# Minibinder design against a Methylosinus RelE/ParE toxin

The target was a type II toxin-antitoxin system RelE/ParE family toxin from Methylosinus.

Target sequence: MVSPRNRHNEARCADRAPQQENRPLNVPVLWQDQAIADLDRILDYIERESPQGALTMARAIREGADVLLSEYSKIGRRGRVAGTRELVITRTPFVLVYRLRRSPQRVEILRLLHGAQKWPSEKKRR

Starting minibinder: SAQAILQALLEAMKGHAAEIAKLQAELDAARAAGSPEEEIDRIEDALDTHQDMYGGYAHQHRRVKRVDAGNWEEGEEDLTPEELEARRRQ

Modelled complex:
């Protein structure tokens, strides 16, 4: 029998953590201008070789971002740029840079980067 | 669904883990053979990319699993990935 460590709350929270309050549904996900431009550039590049591939990739990126971040806005690790988080998108080679805002509560998608990119400073010193 | 998200993350991690193992062996062989610096740099860059992607997926997998199970300790929801890792190593 495990003592009251994991059974204190009917919500299955640790007795010290209000876990359910950190999973809001319906958090809006807003793509900022630069992220839209990044996405357009990526899709234009893919479309030159495969219009069907571009459509598939667009769906993977939008589903991997919009649905996932709406349900799990804090899923990404802390980004190398202060105040941001980074989400790696399954079934794609891309990384999403985003931030959480509180007034009103929302996710703002800032950049879409290729995981192999050697970004200047690589998000570190710049 | 959480199950579908977790499965996709595990599949992504498995793919990157396989690439990491392969690239590590290639790097070891290239160093032992005295390969050109350009070849070693290329392998190291690829390895770094896969390691970073793997780390990101692993972090996301842990977070979804904890949120879905309701198994959070007080204050963990605001920790950075590094802070959370340090806390979990204790």

All structures and binding outcomes here came from computed models of the complex, not from measurement.

## Helix 2 at the target's Arg77

In simulations, the D52P, E74L, E83D mutant was predicted to bind far less favorably than the starting baseline. It could not be placed reliably on the target. Binder Asp52 had formed a salt bridge and backbone hydrogen bond with target Arg77, while the other two positions lacked steady contacts. Proline removes the charge and tends to break helices, making it the likeliest cause.

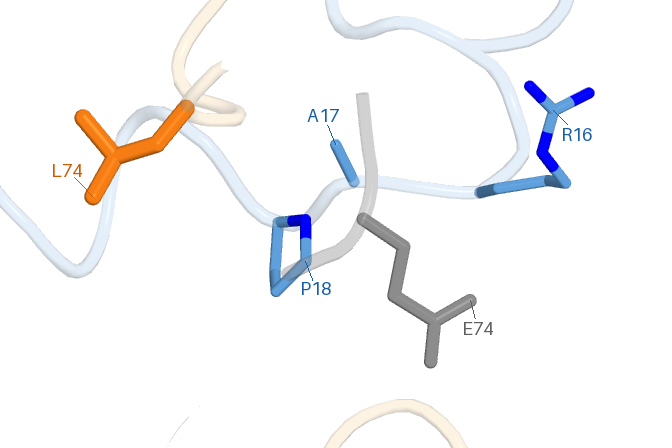
E74L overlaid on the earlier pose near target Arg16, Ala17 and Pro18, with the old side chain gray, the new one orange and target residues blue. Here and below, any dashes link polar atoms that lie close in one sampled model; only those that persist from model to model count as bonds in the text.

The sequence containing Y57I and H59F was predicted to bind more tightly and became the baseline. Binder Tyr57 had lain against target Val88, Ile89 and Thr90, hydrogen-bonding to the Ile89 backbone; isoleucine kept only Val88. Phe59 gave up histidine's hydrogen bond to the target Ile75 backbone but covered Ile75, Gly76 and Arg77, so broader packing may have outweighed the lost bonds.

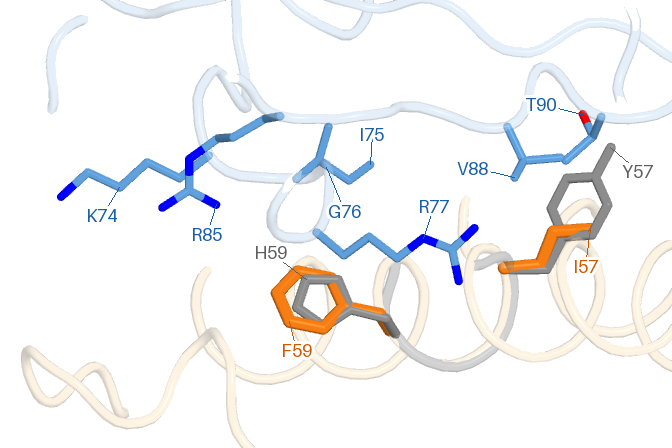
Y57I and H59F with target Ile75, Gly76, Arg77, Val88 and Thr90.

## Helix 1 and the middle of helix 2

The predicted effect of I5R with D41N was a large loss of binding. No dependable complex emerged. Binder Ile5 had rested on target Leu68 and Tyr72, a hydrophobic patch probably ill suited to arginine's charge, whereas Asp41 had no steady contact.

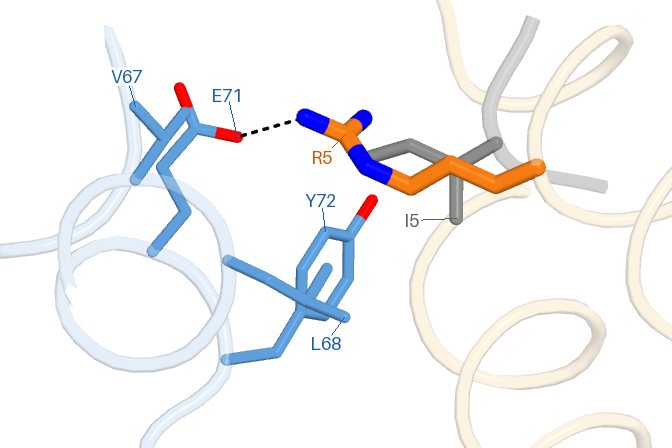
I5R beside target Leu68 and Tyr72.

The A12E, A21E, I57Y mutant was computed to bind about as favorably as the baseline and was not kept. Binder Glu12 retained alanine's contact with target Thr90 and added a hydrogen bond to the Arg91 backbone, while position 21 stayed out of contact. Tyr57 recovered its original interactions at no apparent cost, suggesting that Phe59 had supplied the earlier gain.

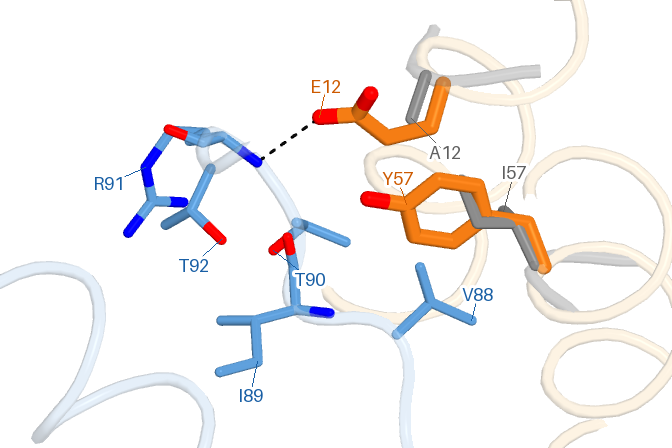
I57Y and A12E along target Val88 to Thr92.

With F59M and E77G, the binder was modelled as binding far more loosely. Its pose shifted, and Met59 reached only target Arg77, leaving Ile75 and Gly76. Glycine in the binder's loop also removed Glu77's salt bridge to target Arg85. Either loss could have mattered, and new polar contacts from binder Glu11 and Arg63 did not compensate.

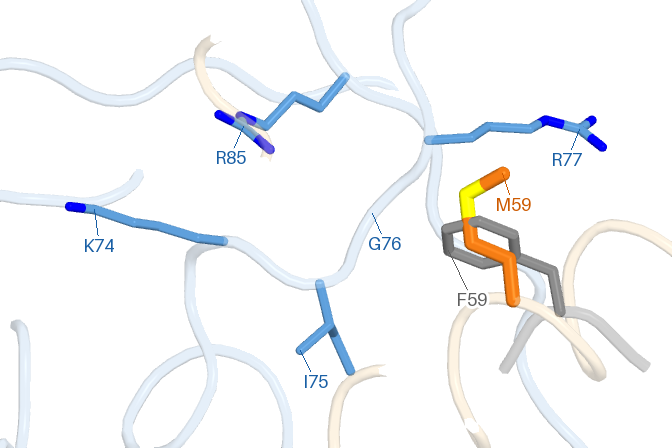
F59M beside target Ile75, Gly76 and Arg77.

Combining M53F and Q60M sharply reduced predicted binding. The binder's position became uncertain. Its Met53 had fitted against target Val88 and Pro93, where a rigid ring may be too bulky. Its Gln60 had touched target Ile75, Leu87 and Val88 and hydrogen-bonded to the Val88 backbone, a bond methionine is poorly equipped to replace.

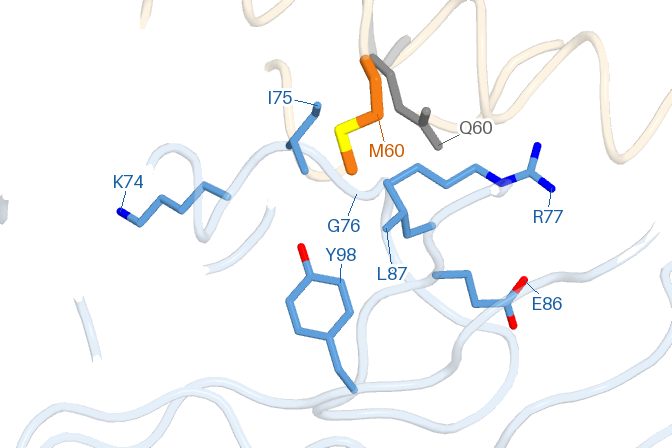
Q60M overlaid on the earlier pose near target Ile75 and Leu87.

Simulated binding of the M53R, F59K, W72R mutant was far less favorable than the baseline's. No credible pose was found. Binder Trp72 had only grazed target Lys74, but Met53 and Phe59 had made hydrophobic contacts. All three became positively charged, plausibly a poor match for a surface already bearing Lys74 and Arg77.

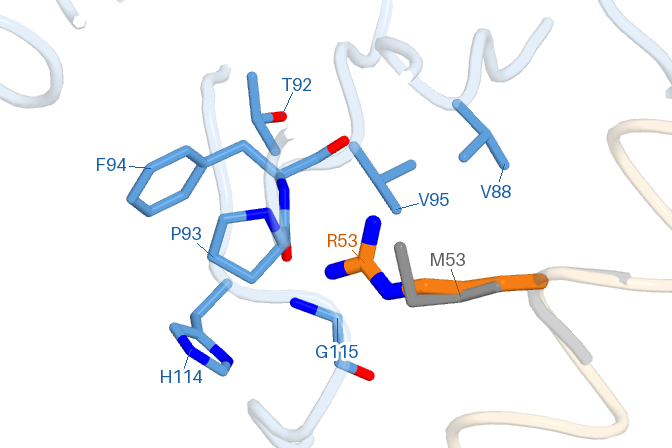
M53R overlaid on the earlier pose near target Val88 and Pro93.

## Around the target's Leu68 and Thr90

The sequence carrying A8F, T49E and D78W was expected to bind much more loosely. It had no well-defined placement. Binder Ala8 had just brushed target Thr90, Thr49 had lain against target Gly115 and Ala116, and Asp78 had made a backbone hydrogen bond with target Arg78. Every substitution added bulk, so crowding was possible, but none could be singled out.

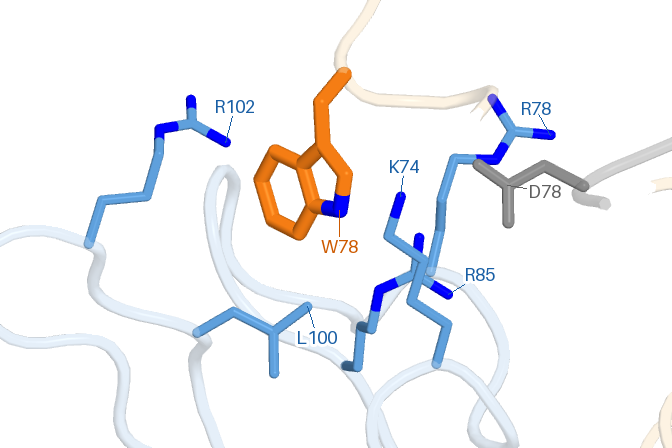
D78W overlaid on the earlier pose near target Lys74, Arg78 and Arg85.

I5H with A12V greatly weakened computed binding. Binder His5 kept target Leu68 but lost Tyr72, while Val12 extended alanine's Thr90 contact to target Arg91. Binder Glu77 also lost its salt bridge to target Arg85. The more polar histidine may have suited the hydrophobic patch poorly, though valine could have contributed.

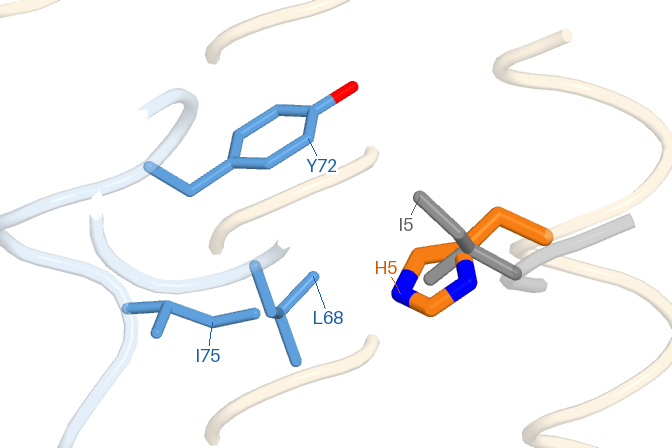
I5H beside target Leu68, Tyr72 and Ile75.

In simulations, the L9F, R63Q, D68N mutant was predicted to bind more favorably, and it replaced the baseline. Binder Leu9 had scarcely reached target Thr90, whereas phenylalanine spanned Leu68, Ile75 and Thr90. Gln63 kept arginine's contact with target Ile75 and hydrogen-bonded to the Lys74 backbone, without bringing a positive charge to this basic region. Asn68 gained a hydrogen bond to target Tyr72 where aspartate had no steady contact, although binder Ile5 lost touch with that tyrosine. Any of the three substitutions could have helped.

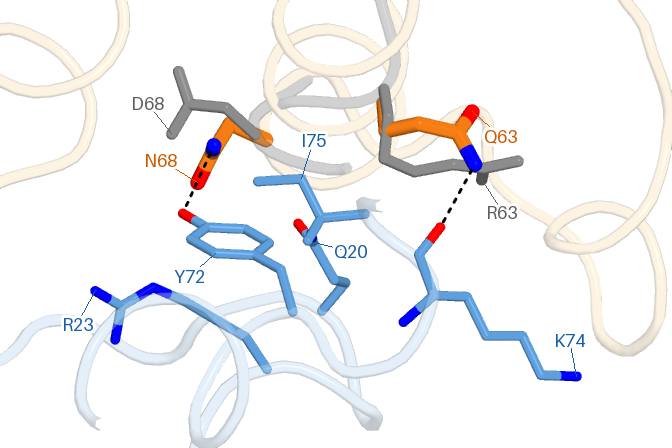
R63Q and D68N near target Tyr72, Lys74 and Ile75.

## Position 57 and the target's Val88 strand

The sequence containing S35A and I57Y bound with essentially unchanged predicted tightness, so the baseline stayed. Binder position 35 made no steady contact either way. Ile57 now touched target Val88 and Thr90; tyrosine added Ile89 and hydrogen bonds to the Ile89 and Thr90 backbone. However, binder Ala12 lost target Thr90 and binder Gln60 lost its packing against Val88, perhaps cancelling the gain.

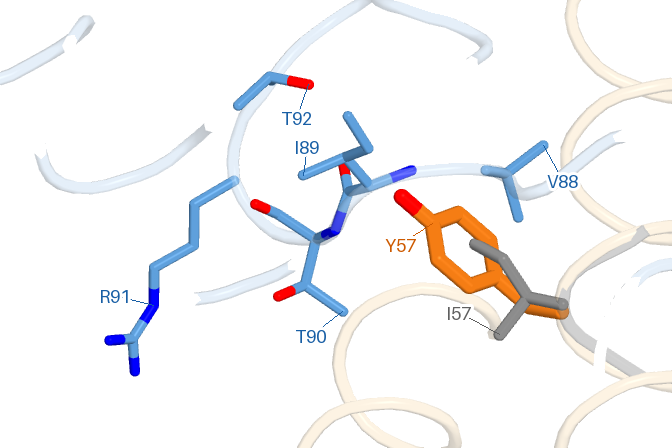
I57Y beside target Val88, Ile89 and Thr90.

Pairing D52S with I57Y did almost nothing to modelled binding, and neither was retained. Binder Ser52 kept the backbone hydrogen bond with target Arg77 and replaced the salt bridge with another hydrogen bond. Tyr57 made the same trade as before, and binder Glu74 gained a salt bridge to target Lys74. A negative charge at 52 therefore seemed dispensable here.

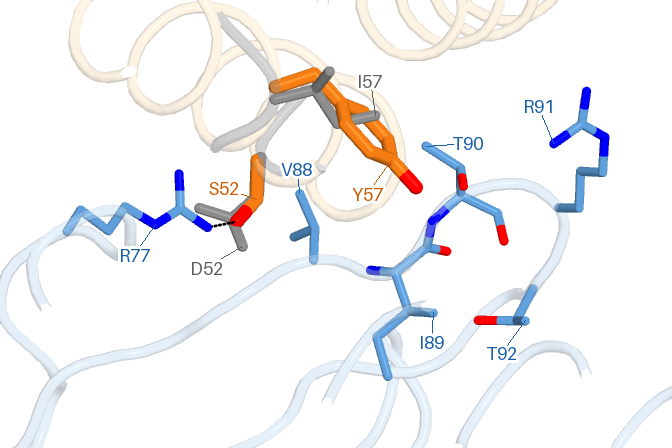
I57Y and D52S with target Arg77 and Val88 to Thr92.

The A2V, A21E, I57Y mutant roughly matched the baseline in predicted binding and was set aside. Binder Val2, like alanine, only skimmed target Tyr72, and Glu21 had no steady partner. Tyr57 again gained backbone hydrogen bonds while neighbouring packing was lost.

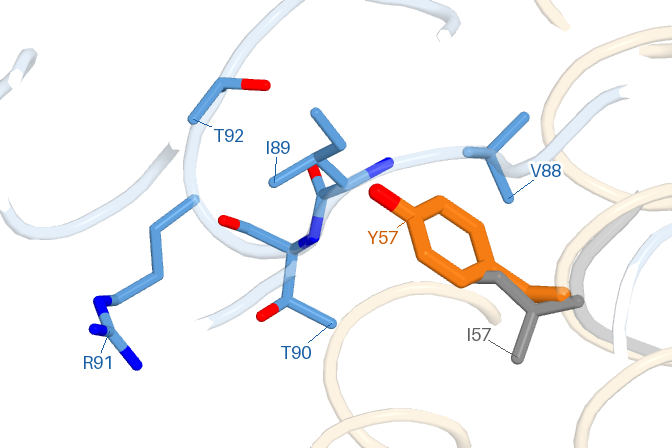
I57Y along target Val88 to Thr92.

With I5F, E11M and I57R, predicted binding was far looser. The model gave no trustworthy complex. Methionine could not keep binder Glu11's salt bridge to target Arg91, Arg57 put a charge where isoleucine had met target Val88 and Thr90, and Phe5 may have been too large for Ile5's place against target Leu68. Their separate effects remained unknown.

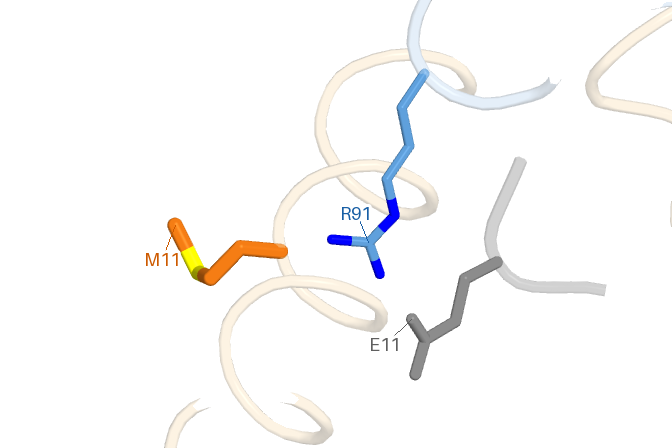
E11M overlaid on the earlier pose beside target Arg91.

I57Y with R66K left computed binding about the same and was not adopted. Neither residue at binder position 66 held the target steadily. Tyr57 repeated its exchange of contacts, and binder Thr49 lost target Gly115 without evident penalty.

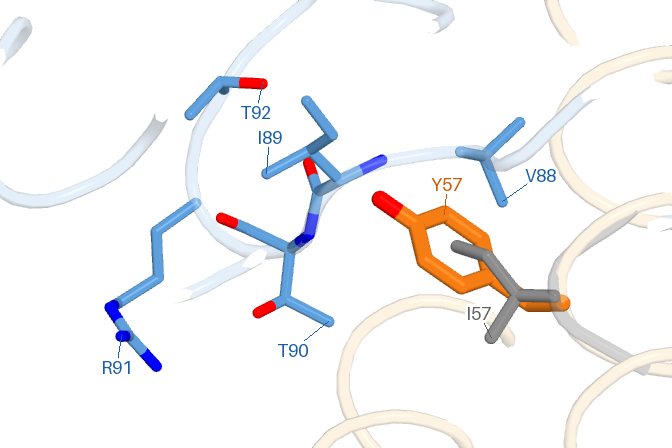
I57Y with target Val88, Ile89, Thr90 and Arg91.

Simulations predicted that the M53E, F59V, V64A mutant would bind far less favorably than the baseline. Its placement was unresolved. Glu53 brought a charge to the site on target Val88 and Pro93, Val59 shortened the side chain covering target Ile75 to Arg77, and Ala64 offered less than valine had to target Tyr72 and Ile75. Together they probably stripped away too much hydrophobic contact.

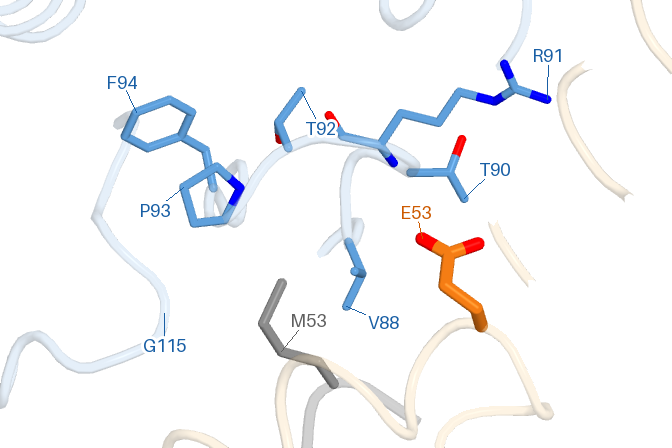
M53E overlaid on the earlier pose near target Val88 and Pro93.

## The interface as a whole

The best design carried L9F, Y57I, H59F, R63Q and D68N. It was predicted to bind far better than the start, with a confidently modelled interface.

Final sequence: SAQAILQAFLEAMKGHAAEIAKLQAELDAARAAGSPEEEIDRIEDALDTHQDMYGGIAFQHRQVKRVNAGNWEEGEEDLTPEELEARRRQ

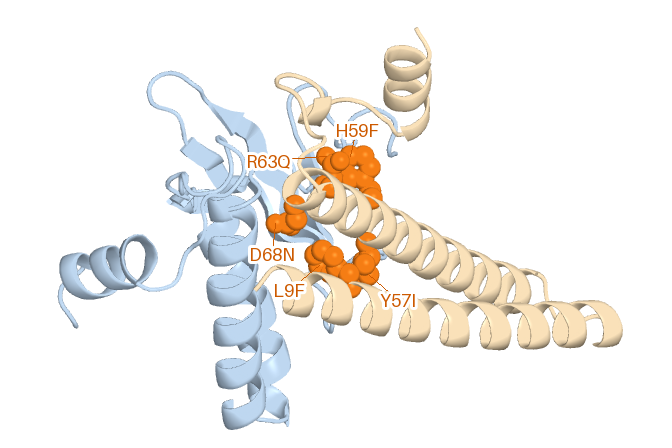
The final complex, with the target pale blue, the binder pale orange and side chains differing from the start as orange spheres.

The predictions favored hydrophobic cover over target Leu68, Tyr72, Ile75, Val88 and Pro93. On the binder, that meant phenylalanine at 9 and 59 and aliphatic side chains at 5, 53 and 64. Position 57 accepted isoleucine or tyrosine about equally, despite tyrosine's extra hydrogen bonds.

The favored polar residues were neutral amides at binder 60, 63 and 68, bonding to the target's Val88 backbone, Lys74 backbone and Tyr72. Binder Glu11, Asp52, Glu77 and Asp78 paired with target Arg91, Arg77, Lys74 and Arg85, respectively, although serine also served at 52.

The models argued against charges at binder 5, 53, 57 or 59, proline at 52, slimmer side chains at 59, and replacing Ile5 or Met53 with rings. Every mutant combined substitutions, so these position-by-position preferences remained inferences.